# Design review: a nanobody against a nuclear transport factor 2 family protein

The starting design was a nanobody modelled with all three CDR loops against a nuclear transport factor 2 family protein from Rhodobacterales.

Target: MNAPTDLINAVETYLDGIHECSVDKLNTVFHPASSLFDSDNGTVFVEPIESFLQDVSTRVSPASVGQAREAEILMIDYLSPINATVKIRIRAHKNVFVDHLAFVKGEAGWQIVAKIWHLERLVDDVADLSAA

Starting binder: QVQLQESGGGLVQPGGSLRLSCAASGRDVYKTTASWFRQAPGKEREFVATAGGFGGKPFYADSVQGRFTVSRDNAKNTVYLQMNSLKPEDTAVYYCAIKRGGVLSKKYDYWGQGTQVTVSS

Computed backbone of the complex, before any changes:
């Protein structure tokens, strides 16, 4: 499946991919050489996309437990017609995350080449949906 | 400096229950895969259960399936092991361990000091 040729559609596919824990959708919008980056106790932590997709495949998705998708695009910052940074917020179970997604448009469409992320807050719910 | 502290062990009769806790400091548990291991005297350390991060499905050793339940509380930075229907063969020192790799990675970065569980009449 080719990546979306419209940036907003690529972002929406990412948001659905996270909400559904869909390896197929996420694989569509992530570049194969992409990674997720974080810092842990002063050390930069790099997670290649293949490792992230394996984790996603083991998760109970928010969608599967009846949670509505709660997500929004906070910012789109084009550097040129072919590259942009997009900031999003998305809830997964009790967790509210914010991401910066670095997108590049190639012949196959818009793809994420890097993701950085942060747990913005935890929300209380009637039930704990973070575990299966 | 990451530290893991297990608690909740003790002496219990066969058929009883215990809840172990693993409190983490210096690293956020929500970013990790956390697992429980146990070691009986004279035996090799063996896997018990895994609590994956971000809604990951738990995974259990065959010997504890249906009797033990893992869970986590990210706000308290703590992982739990609920042990029900305990048997004498569950007697061991129980350790928690965490890693930042995926569930299938077998390399754990940090380990706790352990808590003794004794199942005896």
């Amino acid at each position: 499946m080719n990546a979306p040729t419209d940036l907003i559609n690529a972002v929406e596919t990412y948001l659905d991919g996270i909400h559904e824990c869909s390896v197929d959708k996420l694989n569509t919008v992530f570049h194969p050489a992409s990674s997720l980056f974080d810092s842990d106790n002063g050390t930069v932590f790099v997670e290649p996309i293949e490792s992230f997709l394996q984790d996603v495949s083991t998760r109970v998705s928010p969608a599967s437990v009846g949670q509505a998708r709660e997500a929004e695009i906070l910012m789109i910052d084009y550097l040129s017609p072919i590259n942009a940074t997009v900031k999003i917020r998305i809830r997964a179970h009790k967790n509210v995350f914010v991401d910066h997604l670095a997108f590049v448009k190639g012949e196959a469409g818009w793809q994420i080449v890097a993701k950085i992320w942060h747990l913005e807050r935890l929300v209380d719910d009637v039930a704990d949906l973070s575990a299966a | 400096q990451v530290q893991l502290q297990e608690s909740g062990g003790g002496l219990v009769q066969p058929g009883g229950s215990l809840r172990l806790s693993c409190a983490a400091s210096g690293r956020d548990v929500y970013k990790t895969t956390a697992s429980w291991f146990r070691q009986a005297p004279g035996k090799e350390r063996e896997f018990v259960a895994t609590a994956g991060g971000f809604g990951g499905k738990p995974f259990y050793a065959d010997s504890v399936q249906g009797r033990f339940t893992v869970s986590r509380d990210n706000a308290k930075n703590t992982v739990y092991l609920q042990m029900n229907s305990l048997k004498p063969e569950d007697t061991a020192v129980y350790y928690c361990a965490i890693k930042r790799g995926g569930v299938l990675s077998k390399k754990y970065d940090y380990w706790g000091q352990g808590t003794q569980v004794t199942v005896s009449s």

Numbering runs sequentially along each chain, not by an antibody scheme. All structures and binding outcomes here were computed, not measured.

The binder's Arg27, Lys31 and Arg100 formed salt bridges with an acidic patch, target Asp38 and Asp40. Binder Tyr30 and Phe54 lay around target Trp117, while binder Gly55 and Lys57 made backbone hydrogen bonds with target Val60 and Thr58. Each round changed the best design so far, called the parent.

## Round 1: Lys57Tyr/Lys99Ser

The Lys57Tyr/Lys99Ser variant was assessed, and the predicted verdict was strongly detrimental. Binder Lys57 had rested on target Val60, whereas Lys99 had no steady contact. The variant could not be placed reliably, leaving the cause unresolved.

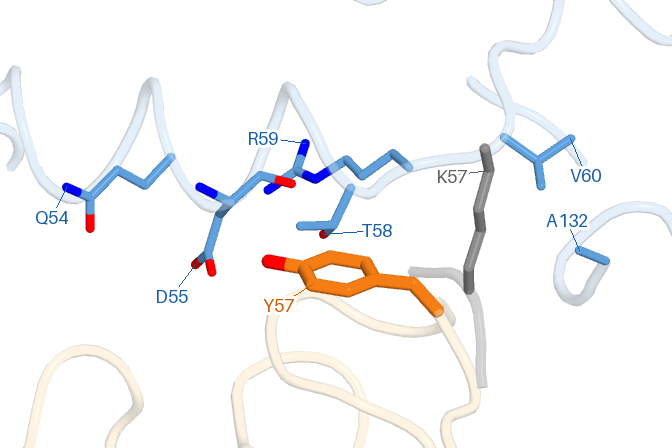
Lys57Tyr overlaid on the parent's pose near target Thr58 and Val60, with the old side chain gray, the new orange and the target blue. Here and below, any dashes link polar atoms that lie close in one sampled model; the description keeps to bonds found in a majority of the models.

## Round 2: Phe54Trp/Arg100Asn/Gly101Asn/Gly102Ser

The Phe54Trp/Arg100Asn/Gly101Asn/Gly102Ser variant was dropped, being predicted to bind worse. No dependable pose emerged. Neutral asparagine could not replace Arg100's salt bridges to target Asp38 and Asp40, and tryptophan may have crowded Phe54's place against target Phe97 and Trp117.

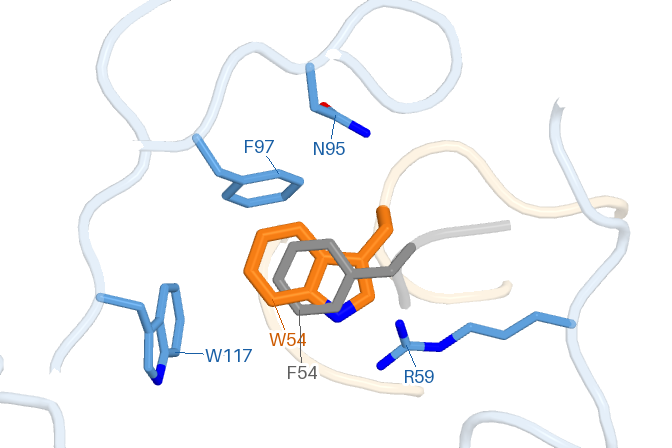
Phe54Trp beside target Phe97 and Trp117.

## Round 3: Lys57Tyr/Arg100Ser

The complex bearing Lys57Tyr/Arg100Ser was predicted to be far looser than the parent's. Its geometry was uncertain. Serine removed a positive charge from beside the target's acidic patch, but Lys57Tyr, shared with round 1, could equally have been responsible.

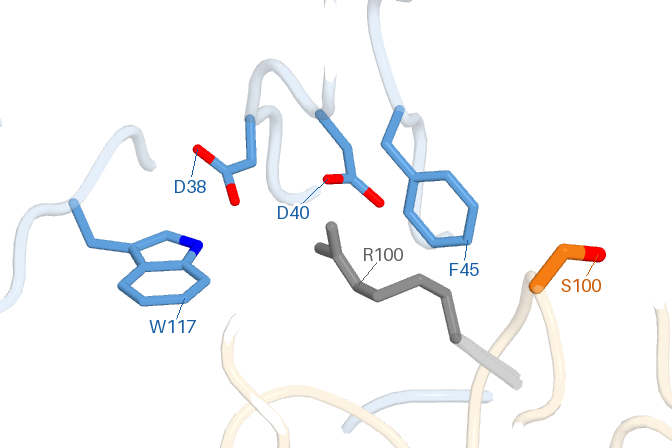
Arg100Ser overlaid on the parent's pose near target Asp38, Asp40 and Phe45.

## Round 4: Gly53Pro/Lys57Gly

With Gly53Pro/Lys57Gly, predicted affinity rose, and the variant became the parent. Neither new residue held a steady contact, but the binder shifted. Its Tyr30 and the backbone of Phe54 gained hydrogen bonds to target Asn95, while Gly55 lost its bond to target Val60. Proline stiffens a backbone and glycine frees it, so a reshaped CDR2 may explain the gain.

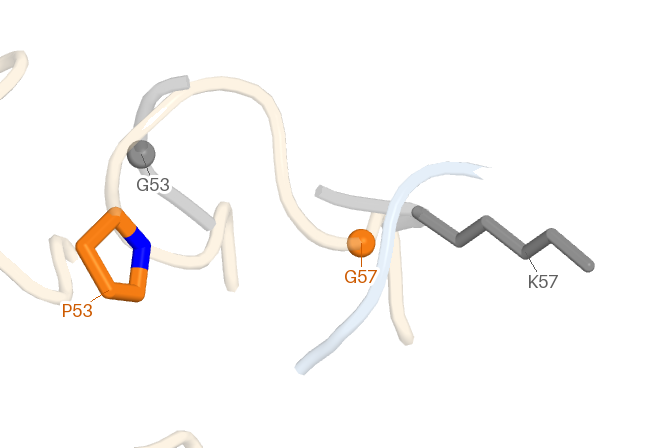
Gly53Pro and Lys57Gly, with the old binder overlaid on the new pose.

## Round 5: Arg27Tyr/Tyr30Trp/Gly57Asp/Phe59Ile

For Arg27Tyr/Tyr30Trp/Gly57Asp/Phe59Ile, the computed verdict was heavily detrimental. In the parent, Arg27 paired with target Asp40, and Tyr30 fitted against target Asn95, Leu119 and Leu122. The larger tryptophan may not have suited that site, though four changes and no trustworthy pose left this open.

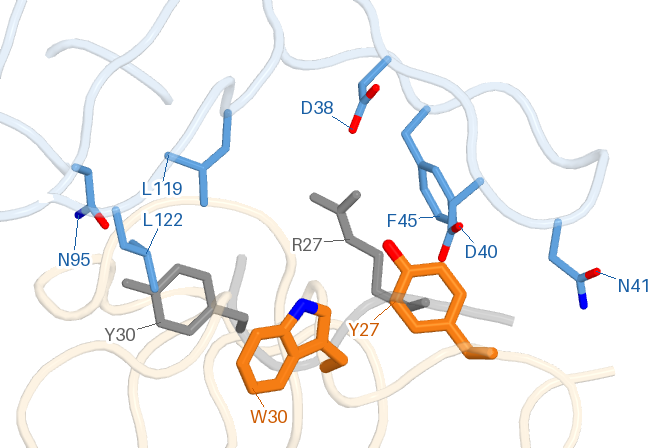
Arg27Tyr and Tyr30Trp with target Asp40, Phe45, Asn95 and Leu119.

## Round 6: Arg27Asp/Phe54Pro

The Arg27Asp/Phe54Pro variant was discarded, with far weaker predicted binding. It found no convincing pose. Aspartate would probably repel target Asp40. Proline lacks both an amide hydrogen and the aromatic ring that had covered target Phe97 and Trp117.

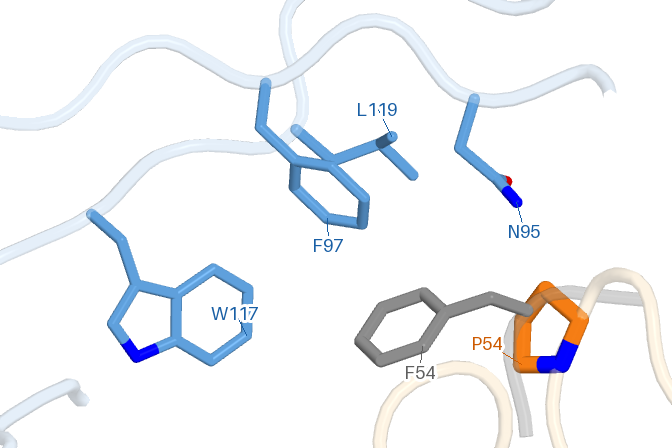
Phe54Pro overlaid on the parent's pose near target Asn95, Phe97 and Trp117.

## Round 7: Phe59Arg/Val103Asp

The complex carrying Phe59Arg/Val103Asp was modelled as tighter, and both changes went forward. Binder position 59 had no steady contact before or after, and position 103 went from grazing target Thr58 to grazing Gln54. These contacts did not explain the gain.

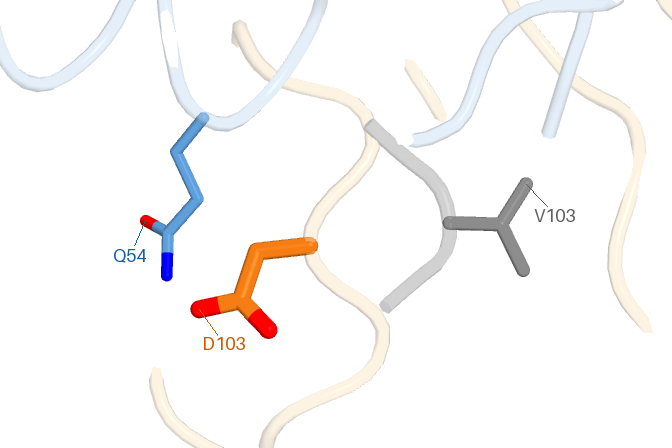
Val103Asp near target Gln54, with the old binder overlaid on the new pose.

## Round 8: Ala51Phe/Pro53Asn/Gly55Asn/Gly101Tyr

Under Ala51Phe/Pro53Asn/Gly55Asn/Gly101Tyr, predicted affinity fell steeply. The replaced residues had touched the target lightly at most, and the variant's placement was unreliable. Added bulk or altered loop shape may have been the cost.

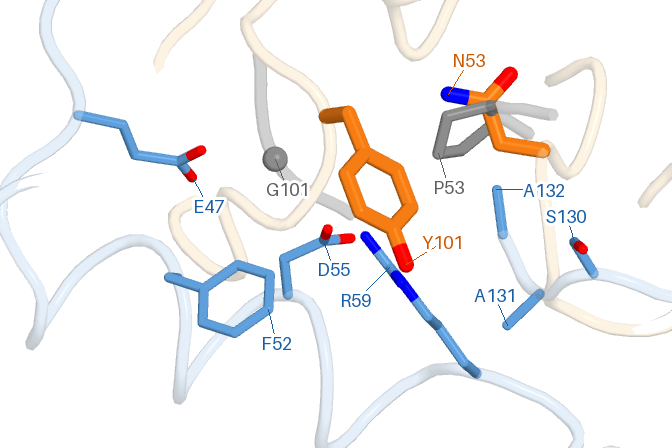
Gly101Tyr and Pro53Asn overlaid on the parent's pose near target Glu47 and Asp55.

## Round 9: Arg27Met/Gly101Lys/Tyr110Ser

Assessment of Arg27Met/Gly101Lys/Tyr110Ser returned a detrimental prediction. In a shifted pose, binder Lys101 gained a salt bridge to target Glu47. Met27 still lay against target Phe45 but lacked arginine's bridges to Asp38 and Asp40, and binder Ser110 lost tyrosine's light touch on that phenylalanine. The cost could not be assigned to one change.

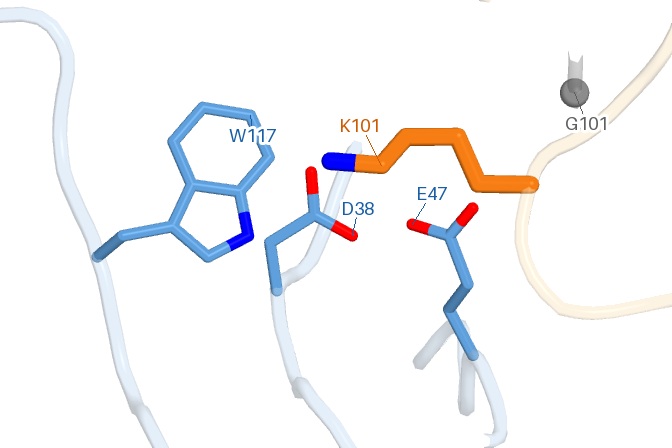
Gly101Lys near target Glu47, with the old binder overlaid on the new pose.

## Round 10: Tyr30Gln/Gly56Leu

The Tyr30Gln/Gly56Leu variant was set aside, expected to bind far worse. Binder Tyr30 had hydrogen-bonded to target Asn95 and covered Leu119 and Leu122; glutamine held none of these contacts. The binder adopted a different pose, with its Leu56 against target Leu122. Losing the aromatic ring was a plausible cause.

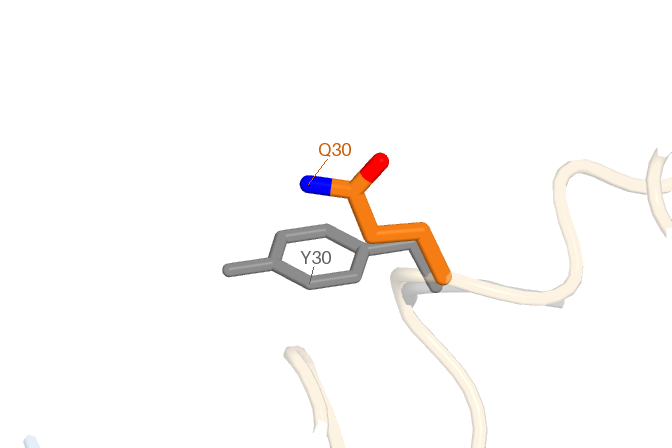
Tyr30Gln, with the old binder overlaid on the new pose.

## Round 11: Pro53Arg/Gly57Lys/Lys107Glu

With Pro53Arg/Gly57Lys/Lys107Glu, the complex was predicted to be tighter, giving a new parent. Where proline had only brushed target Asp55, arginine formed salt bridges with both Glu47 and Asp55, perhaps outweighing its closeness to the positive target Arg59. The restored binder Lys57 leaned on target Val60, while Glu107 made no steady contact. The pose shifted, bringing binder Leu104 onto target Gln54.

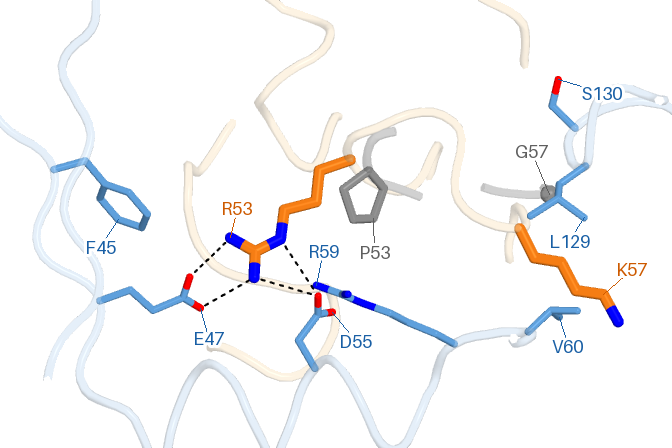
Pro53Arg and Gly57Lys with target Glu47, Asp55, Arg59 and Val60.

## Round 12: Arg59Phe/Asp103Val

The reversal Arg59Phe/Asp103Val was computed to be inconsequential, and the parent stayed. Binder Phe59 grazed target Thr58, and the Val103 backbone bonded to target Asp55, which aspartate had only skimmed. The advantage seen in round 7 apparently depended on the surrounding design.

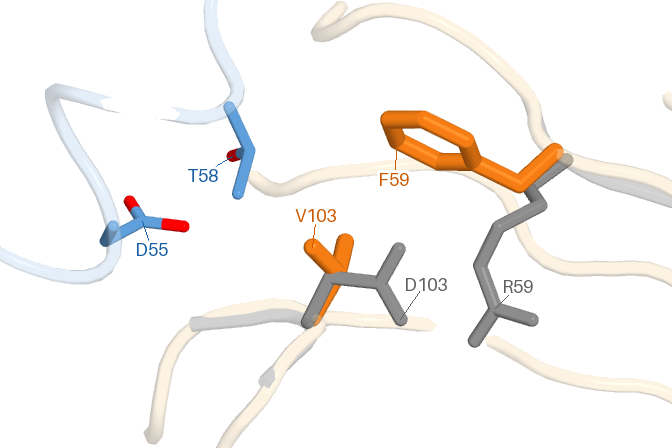
Asp103Val and Arg59Phe with target Asp55 and Thr58.

## Round 13: Gly26Asn/Gly102Tyr

Gly26Asn/Gly102Tyr sent predicted affinity sharply down. Binder position 26 kept its backbone bond to target Asn41, and Tyr102 spread over target Gln54, Asp55 and Thr58. However, the pose moved, and binder Tyr30 lost target Asn95 and Leu122. The new ring may have gained its contacts at the expense of better ones.

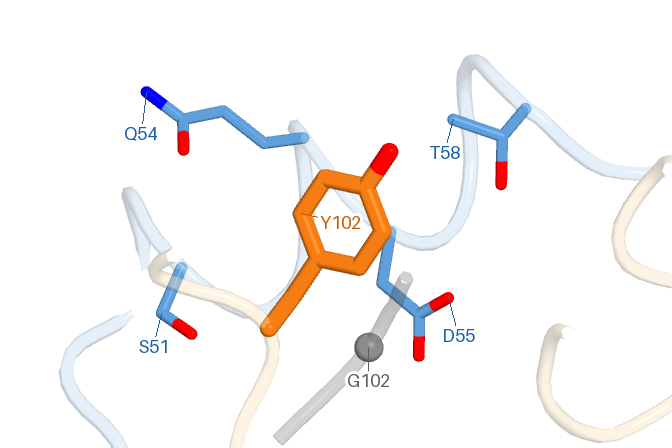
Gly102Tyr with target Ser51, Gln54, Asp55 and Thr58.

## Round 14: Gly26Asn/Arg27Met/Pro58Tyr/Gly101Lys

The Gly26Asn/Arg27Met/Pro58Tyr/Gly101Lys variant was a keeper, predicted to bind better, and became the parent. Binder Asn26 hydrogen-bonded to and nestled against target Asn41, where glycine had offered only backbone. Met27 traded arginine's contacts with target Asp40 and Thr43 for nonpolar packing against Phe45. Binder Tyr58 stayed on target Ser130, Lys101 met target Ser51, and Lys31 regained target Trp117. Three of these changes had appeared in losing variants, so context seemed to matter.

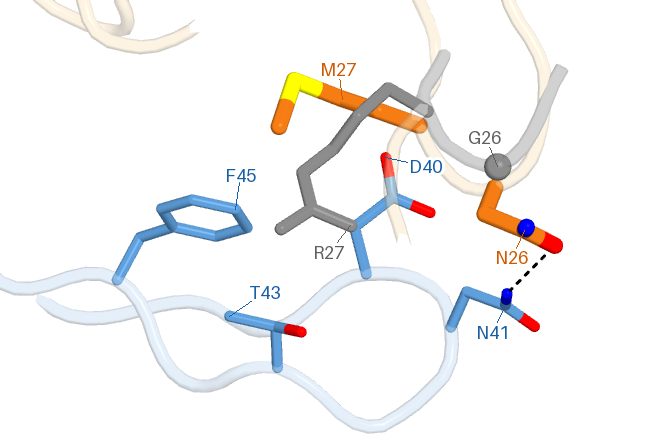
Arg27Met and Gly26Asn with target Asp40, Asn41, Thr43 and Phe45.

## Round 15: Asn26Ala/Asp28His

The complex bearing Asn26Ala/Asp28His was expected to be much looser. Alanine, lacking a polar side chain, lost the hydrogen bond to target Asn41. Binder position 28 gave up its backbone bond to target Asp40 and settled on Leu119. In the shifted pose, binder Tyr30 left target Leu119 and Leu122, suggesting that the replaced pair had helped position CDR1.

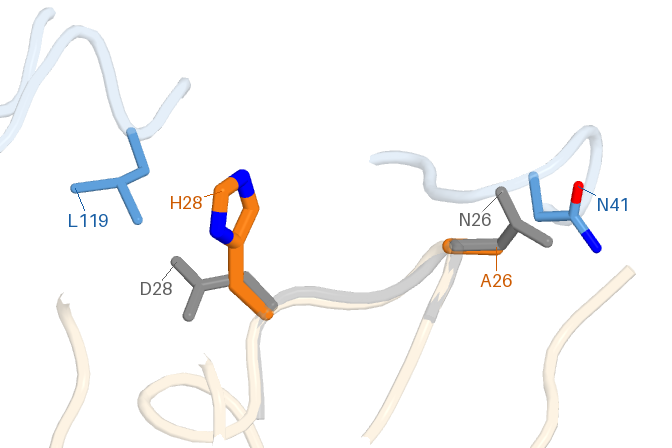
Asn26Ala and Asp28His near target Asn41 and Leu119, with the old binder overlaid on the new pose.

## Round 16: Asp28Asn/Lys57Met/Gly102Phe

After Asp28Asn/Lys57Met/Gly102Phe, modelled affinity fell. Binder Asn28 preserved the backbone bond to target Asp40, but Met57 lost lysine's hold on target Thr58 and Val60. Binder Phe102 covered the same helix as the earlier tyrosine, while Lys101 and Leu104 lost packing there, again hinting that bulk displaced useful contacts.

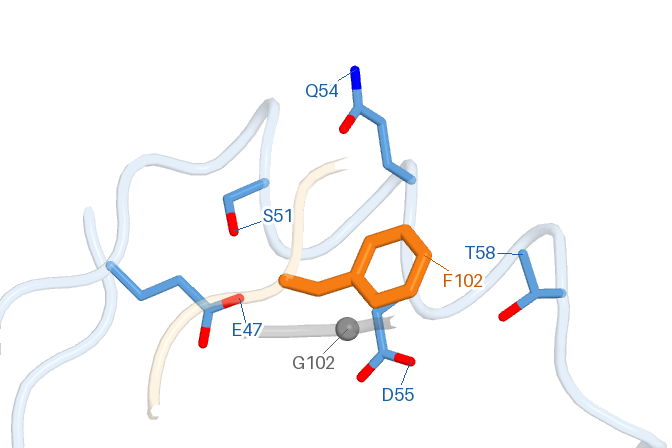
Gly102Phe with target Ser51, Gln54, Asp55 and Thr58.

## The resulting design and what the target favors

The best design came from round 14, with a confidently modelled interface and far better predicted binding than the start.

Final binder: QVQLQESGGGLVQPGGSLRLSCAASNMDVYKTTASWFRQAPGKEREFVATAGRFGGKYRYADSVQGRFTVSRDNAKNTVYLQMNSLKPEDTAVYYCAIKRKGDLSKEYDYWGQGTQVTVSS

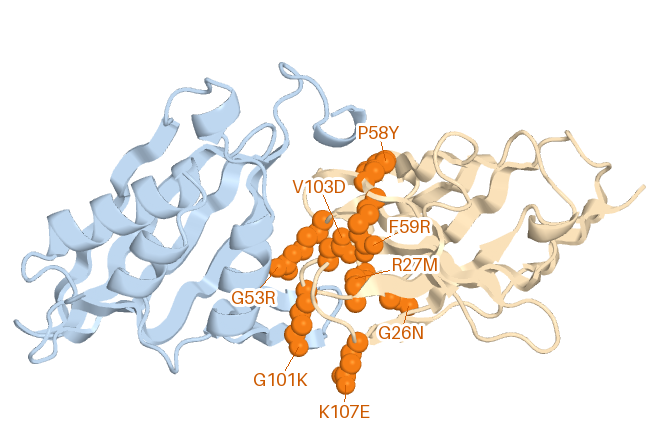
The final complex, with the target pale blue, the binder pale orange and side chains differing from the start as orange spheres.

The predictions favored two aromatic anchors on the binder: Tyr30 against target Asn95, Leu119 and Leu122, and Phe54 against target Phe97 and Trp117. They also favored positive side chains facing the target's acids, with Lys31 and Arg100 at target Asp38, and Arg53 between target Glu47 and Asp55. Around these, the preferred binder offered a hydrogen-bonding Asn26 to target Asn41, a nonpolar Met27 to target Phe45, Lys57 to target Thr58 and Val60, and Leu104 to the helix at target Gln54.

Because changes always came in groups, the cautions are inferences. The predictions argued against replacing either aromatic anchor or Arg100, putting an acid at binder position 27, or placing an aromatic ring at 57 or 102. Added contacts did not reliably help, least of all when binder Tyr30 was pulled off target Leu122.